At the very tip of the target chain sat an isoleucine, a greasy side chain that the starting antibody Fv tucked against framework residues from both of its chains. The target was the plasmid stabilization system protein ParE from Methylophilus rhizosphaerae. All structures and binding effects described here were predicted by computer, not measured at the bench.

The target sequence was: MQVIFTQGAIDDLSDLKQSLKPELWKTTKKELEDKLKFIEKNPLAQPVPLELQDINSDFRQGLTRYCRIIYEVVEDNIYIYLICNQARDLNAVFFRRMSQHKI

The starting design was: VH: QVQLVESGGGSVQPGRSLRLSCEASGFTFSENGMHWVRQPPGKGLEWVSSINDDGSSTAYADSVKGRFTISRDNARNSLYLQMNSLRLEDTAFYYCAKNQFVSPKPGQKEYYWGQGTLVTVSS VL: QSVLTQPPSASGTPGQRVTISCSGSSSNFRVNFIYWYQQLPGTAPKLLIYRNKKRPSGVPDRFSGSRSGTSASLAISGLRSEDEADYYCAAVDPSSKSPTVFGTGTKVTVL

Folding the sequences together gives this model.
Amino acid sequence: MQVIFTQGAIDDLSDLKQSLKPELWKTTKKELEDKLKFIEKNPLAQPVPLELQDINSDFRQGLTRYCRIIYEVVEDNIYIYLICNQARDLNAVFFRRMSQHKI
Amino acid sequence: QVQLVESGGGSVQPGRSLRLSCEASGFTFSENGMHWVRQPPGKGLEWVSSINDDGSSTAYADSVKGRFTISRDNARNSLYLQMNSLRLEDTAFYYCAKNQFVSPKPGQKEYYWGQGTLVTVSS
Amino acid sequence: QSVLTQPPSASGTPGQRVTISCSGSSSNFRVNFIYWYQQLPGTAPKLLIYRNKKRPSGVPDRFSGSRSGTSASLAISGLRSEDEADYYCAAVDPSSKSPTVFGTGTKVTVL
């Protein structure tokens, strides 16, 4: 399977880098990379986030100490949709992002 | 049930203006991005403009930038398209649409389109 | 504005399988999902397929979508006279950063 970053996820990484002190960013980046490697090898092993259990979707989350990764397995690809601070309200962040799609 | 109802279409000469309206019901309008899509008669679909849930972010097709303005009034559940400096090539059916990337709950559709309003620009 | 390429027409007899191709640049396909719309004469477009191959509630399973590389396909099996319509693909950005890119449209005729 191939990991594909959406532009939203790329922007999220850039935002995290800007908001974190350099040493915390180094640690956070390493933990995200390790979690993404785990997701790549075991894409269906991660749980559905509690906040998304009542929607008709296959979203899954990977957690690090500081961050949450929201992704989905679609065919032979793993789409990374959102990377955020674990403390953020997922309903506010993820659902708002997903309800703004341009047609 | 979700409804999107467009109005304000008509016939105008080139260089004139029209304002389209879209009245929404059956969903929480203020939590959704809204969109305009047009279709010239007998031709394909073209994205025109989009606005996010609170109106803080807008986007336009290159063909309409500087001439068209999208806006919304969340208190009235209304979406608008102000069309200035109209050209012959702006002749089309204009559709109001809502789209979500995913179905948020069983029984809800990911998208809805209005029935469209016709704008004719001719001399 | 970029556009996805579709054949202008396709035809079949009742009961046959008709396929419609949709192709674009790798930038349209790499991170975007493919949607399919049906437009019956004189009506607004109706979503048939979203996120490459998923069907909304109420869309029969004789409509199916697939995707490979920089192309996608809509298949209509068991073709019926009511399937005579225009069909559009669209590339949708799941992050909402890029505008949707529509296909050129395919008119399906039932013979």

Binder residues carry H: for the heavy chain or L: for the light chain, and target residues have no prefix. Numbering is sequential along each chain. Besides that terminal I103, the site included a helix bearing R96, a strand surface with V74, Y79 and Y81, and the acidic D58 and E72. Each variant was made from, and compared with, the current lead, initially the starting design.

L:P94->R, in CDR-L3, was predicted to impair binding. The proline had rested against Y81 and made a backbone hydrogen bond to H101. With arginine, the model could not place the binder reliably, perhaps because a long, flexible side chain could not stand in for a compact ring that restrains the loop.

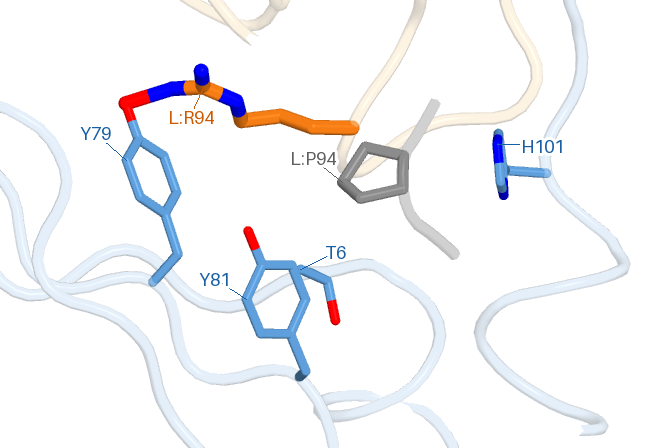
L:P94->R near target T6, Y79, Y81 and H101, with the old side chain in gray, the new one in orange and the target residues in blue. Throughout, dashed lines are the polar contacts of just the one model drawn; a bond that most other predictions lack is treated as absent in the text.

In CDR-H3, H:P104->Y was computed to be unfavorable. This proline only grazed the target's D54 and I55, yet the variant had no dependable binding mode. The proline may have mattered more for loop shape than for contact.

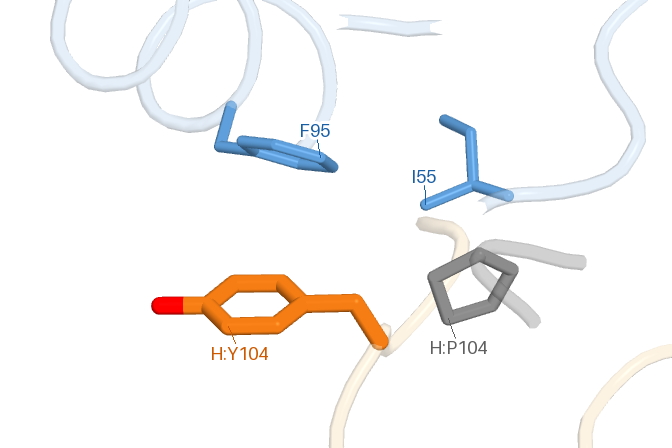
H:P104->Y beside target I55 and F95.

The mutation L:S95->Y was also predicted to impair binding. This CDR-L3 serine lay lightly against T6, Q7, G8 and H101, and tyrosine left the arrangement of the complex uncertain. There was probably too little room for an aromatic ring.

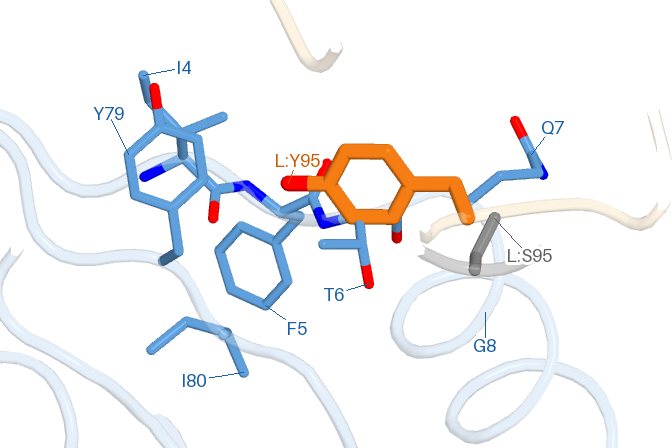
L:S95->Y laid onto the earlier design's pose, with target I4, F5, T6, Q7, G8, Y79 and I80.

L:R51->F, in CDR-L2, came out as unfavorable in the computation. Arginine had formed a salt bridge with E72, which phenylalanine cannot do, and no convincing complex emerged. A hydrophobic ring seemed a poor partner for this acidic spot.

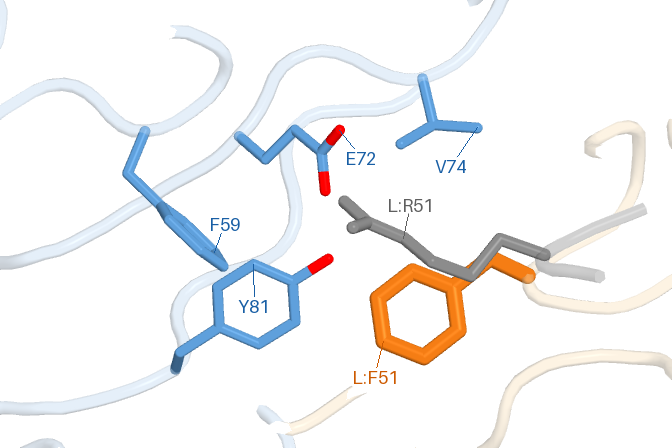
L:R51->F with target F59, E72, V74 and Y81.

Predicted binding was essentially unchanged by H:N32->D in CDR-H1. Asparagine and the similarly sized aspartate both just brushed S99 and Q100, so the new charge apparently had little to engage. Elsewhere L:K53 slipped off E75, and the starting design remained the current lead.

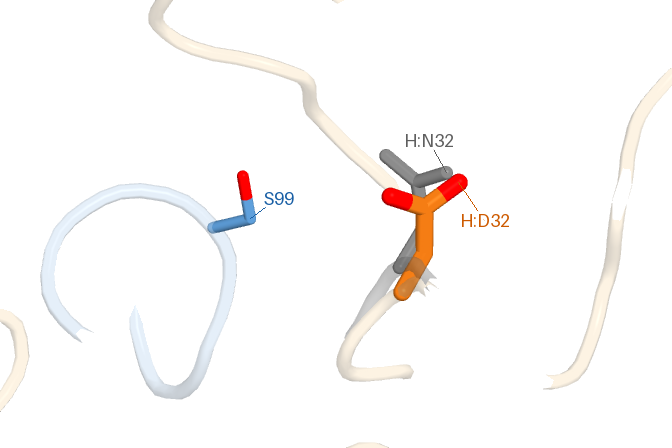
H:N32->D next to target S99.

L:N32->H, in CDR-L1, was predicted to improve binding greatly. Asparagine had made no consistent contact and histidine only skimmed Y79, but new backbone hydrogen bonds linked L:R30 to N77, L:V31 to Y79 and H:E31 to Q100. Meanwhile H:D53 stopped packing against R96, H:D54 lost its salt bridge to it, and L:P94 left Y81. The benefit was probably indirect, with the loop settling better along the target's strand. This variant became the current lead.

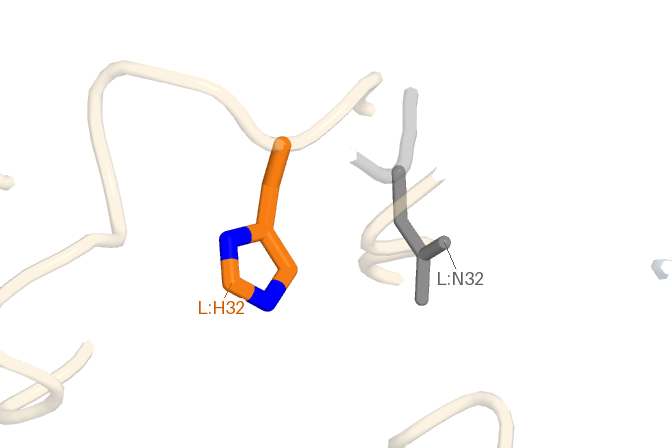
L:N32->H, with no target residue close enough to be drawn.

With that histidine in place, L:S95->T was computed to be neutral and was not kept. Serine and threonine both made glancing contact with I4, F5, T6, Q7 and I10, though H:V102 came away from M98. The position seemed to have space for an extra methyl group, if not for tyrosine.

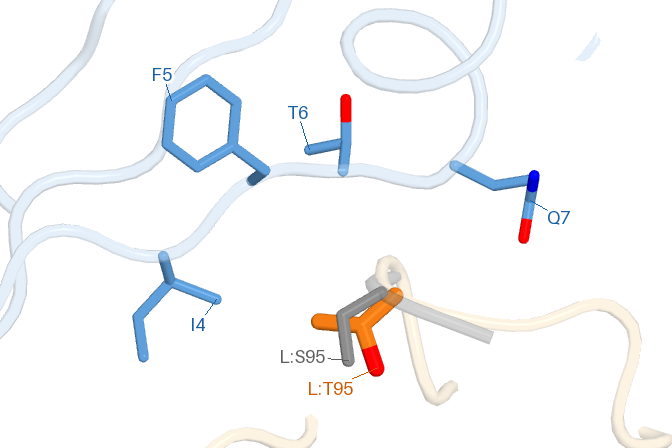
L:S95->T alongside target I4, F5, T6 and Q7.

L:F33->I, in CDR-L1, was predicted to impair binding. Phenylalanine had spread across V74, Y79 and Y81, whereas isoleucine reached only Y79. H:E31 also lost its hydrogen bond to Q100. Renewed contacts from H:D53 and H:D54 to R96, and L:R51 packing against E72, apparently did not compensate.

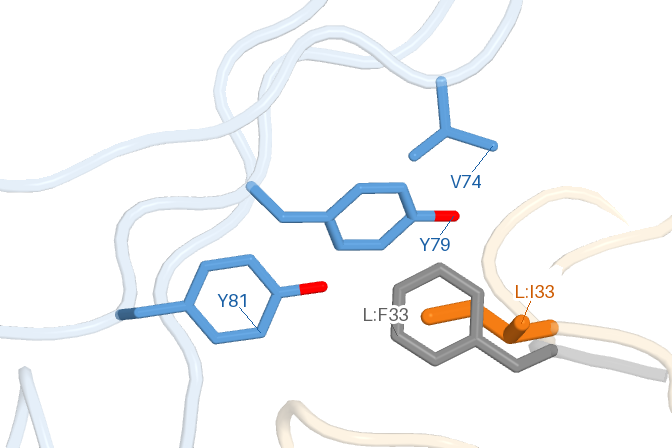
L:F33->I facing target V74, Y79 and Y81.

At the same position, L:F33->V was computed to be strongly unfavorable. Valine likewise held only Y79, and although L:R51 again settled against E72, H:V102 lost F59. Shorter still than isoleucine, valine presumably left more of this hydrophobic patch uncovered.

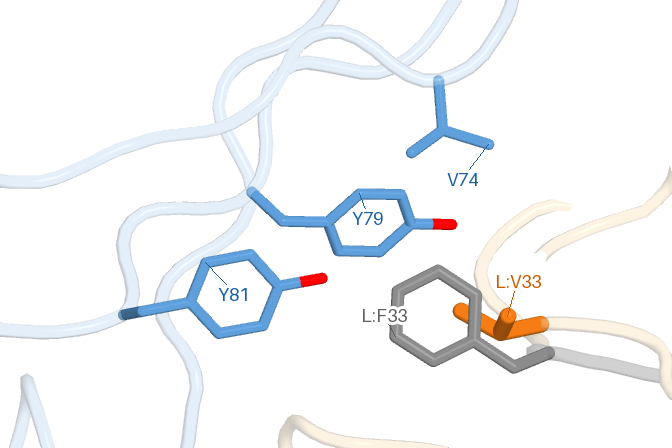
L:F33->V facing target V74, Y79 and Y81.

Back in CDR-L3, L:S98->W was predicted to impair binding severely. Serine had been in slight contact with K102, and tryptophan found no lasting partner. So small a loss did not explain the drop, though the bulky ring may have disturbed the loop.

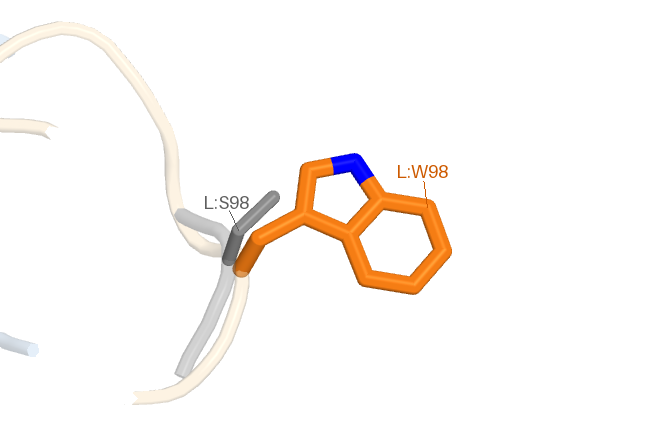
L:S98->W, with no target residue within drawing range.

H:S30->G made no appreciable difference to predicted binding and was set aside. Both residues only grazed R96 from CDR-H1, suggesting that the serine hydroxyl contributed little.

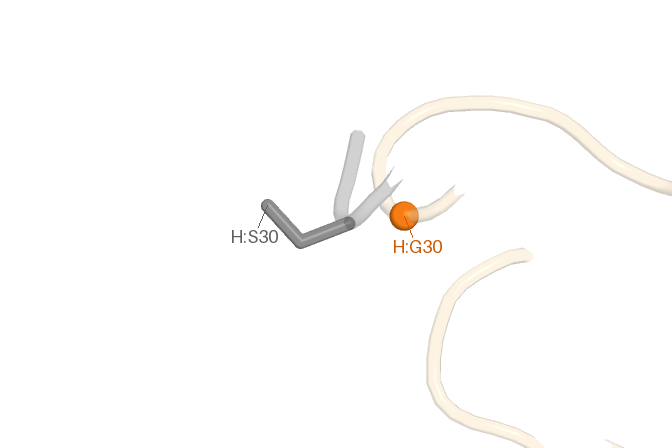
H:S30->G, with no target residue near enough to show.

The computed effect of L:P94->A was highly unfavorable. In the current lead, this proline lay against Y79 and shared a backbone-to-backbone hydrogen bond with Q7. With alanine, the model found no trustworthy fit. Since both a larger and a smaller replacement had fared poorly, the ring and its hold on the backbone were probably what counted.

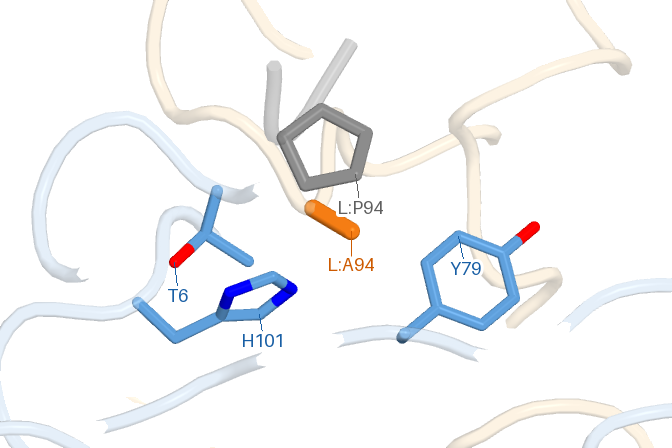
L:P94->A near target T6, Y79 and H101.

L:F33->L was computed to be about neutral, so phenylalanine stayed. Leucine gave up Y81 but kept V74 and Y79. L:R51 gained a salt bridge with D58 and packed against E72, L:N52 met V74, and H:V102 lost M98. Leucine branches farther from the backbone than isoleucine or valine, which may have let it reach V74. Shape seemed to matter more here than aromaticity.

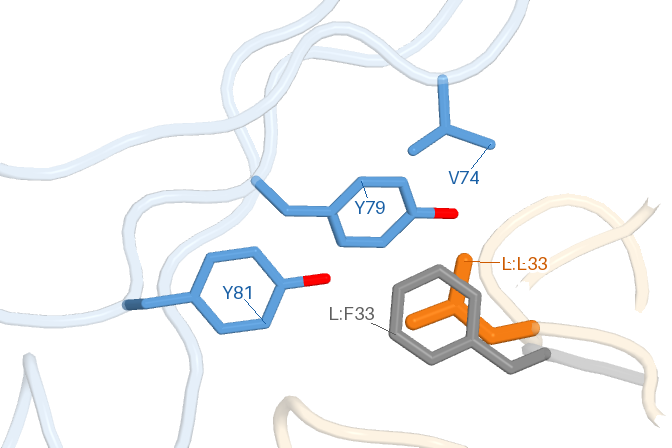
L:F33->L facing target V74, Y79 and Y81.

Reversing a CDR-L2 charge with L:K54->E was predicted to impair binding sharply. Lysine had formed salt bridges with D58 and E72, while glutamate kept no stable contact. The likely cause was repulsion from the same acidic groups that had attracted the lysine.

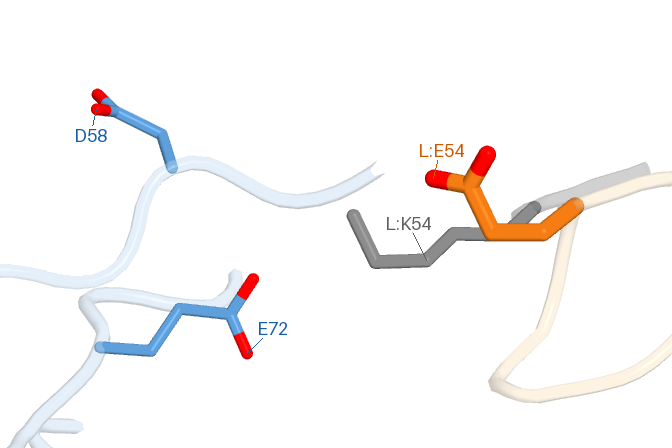
L:K54->E opposite target D58 and E72.

In CDR-H2, H:D53->N was computed to be unfavorable. Aspartate had formed a salt bridge with R96 and lain against Q100, hydrogen bonding to it through the backbone. Asparagine merely brushed R96, and H:E31 lost its bond to Q100 too. As the side chains are nearly the same shape, the missing charge was the probable cause.

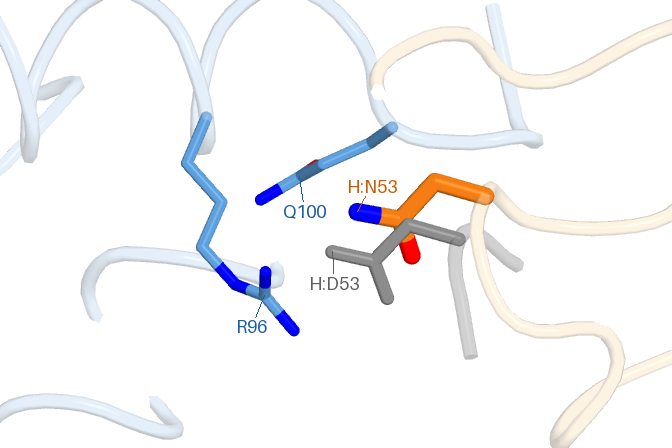
H:D53->N with target R96 and Q100.

L:T100->F, in CDR-L3, was predicted to impair binding. Threonine had nestled against I103, but phenylalanine made no sustained contact. H:D54 regained its salt bridge with R96, while H:E31 let go of Q100. Greasy as I103 is, the space beside it seemed unsuited to a large ring.

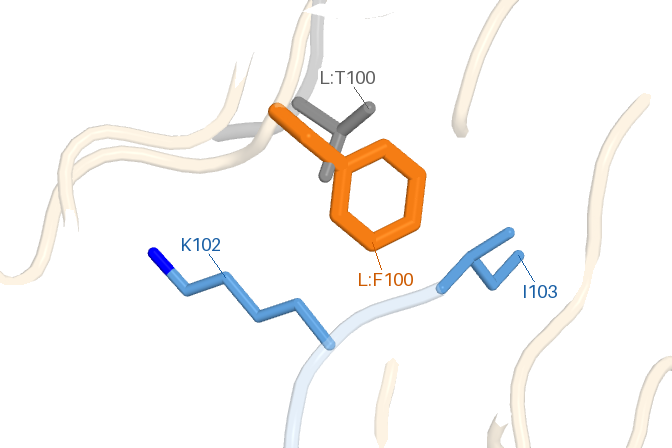
L:T100->F beside target K102 and I103.

For H:P106->W in CDR-H3, the computed result was unfavorable. Proline's faint contact with I55 disappeared, and tryptophan made no steady one of its own. H:F101 picked up F59, but H:V102 lost F59 and M98, and L:R30 lost its hydrogen bond to N77. This suggested a rearranged loop.

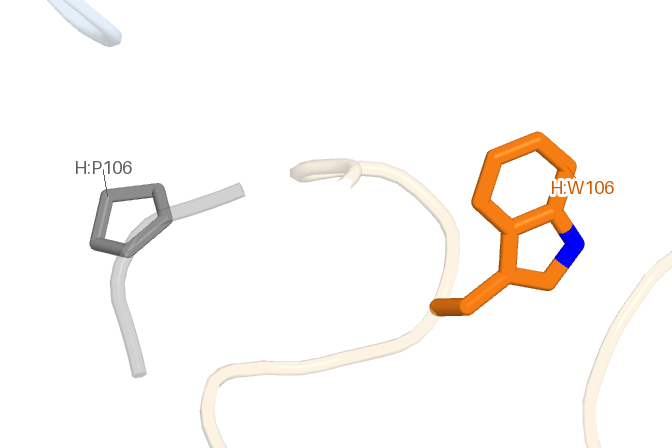
H:P106->W, with the old binder laid onto the new pose and no target residue close enough to be drawn.

L:Y35->H, in CDR-L1, was predicted to improve binding and became the current lead. Tyrosine had had no regular contact with the target, whereas histidine lightly touched I103, and H:Q100 now packed against the target's S99. The smaller ring may have helped the target's tail settle, although these modest changes left the reason uncertain.

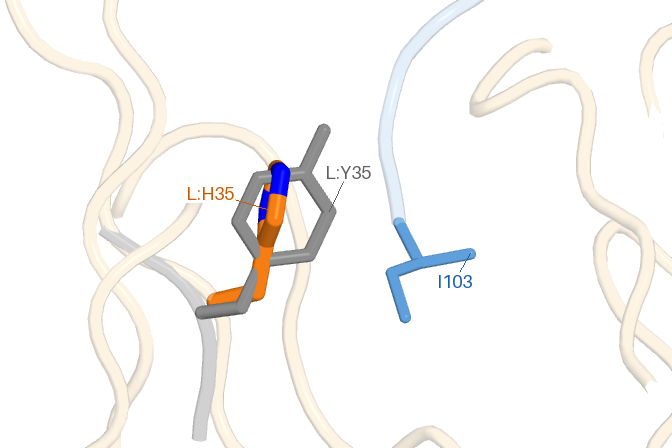
L:Y35->H next to target I103.

The best design overall therefore carried L:N32->H and L:Y35->H. It was predicted to bind far better than the starting design, with a confidently modelled interface.

Its sequence was: VH: QVQLVESGGGSVQPGRSLRLSCEASGFTFSENGMHWVRQPPGKGLEWVSSINDDGSSTAYADSVKGRFTISRDNARNSLYLQMNSLRLEDTAFYYCAKNQFVSPKPGQKEYYWGQGTLVTVSS VL: QSVLTQPPSASGTPGQRVTISCSGSSSNFRVHFIHWYQQLPGTAPKLLIYRNKKRPSGVPDRFSGSRSGTSASLAISGLRSEDEADYYCAAVDPSSKSPTVFGTGTKVTVL

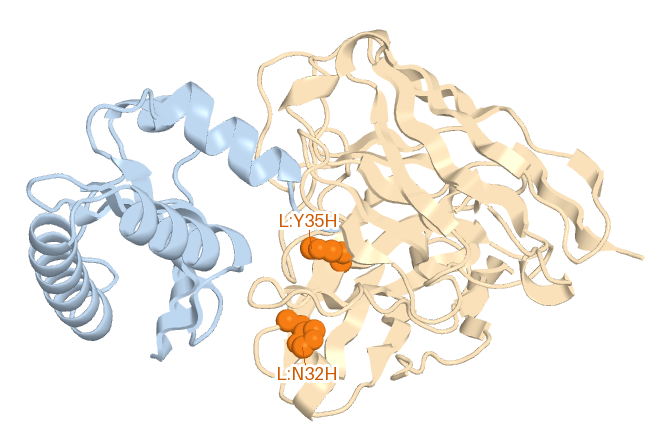
The whole final complex, with the target in pale blue, the binder in pale orange and the side chains that differ from the start as orange spheres.

Taken together, the predictions favored a binder that enclosed the target's tail and matched the surfaces around it. In the final model, H:H35, H:V37, H:N99 and H:W113 surrounded I103, CDR-L3 hydrogen bonded to K102, and H:V102 lay against F59, F94, F95 and M98, though most of these contacts were never probed by mutation. The variants pointed to a far-reaching hydrophobe, phenylalanine or leucine, at L:33 over V74 and Y79. They also favored positive side chains at L:51 and L:54 facing the acidic E72 and D58, aspartate at H:53 facing R96, and proline at L:94.

Histidine was preferred at L:32 and L:35, at the edge of contact, where it seemed to help other residues engage. The predictions argued against isoleucine or valine at L:33, against removing or reversing the paired charges, and against large aromatics in place of the small residues at L:95, L:98 and L:100 or the prolines at H:104 and H:106.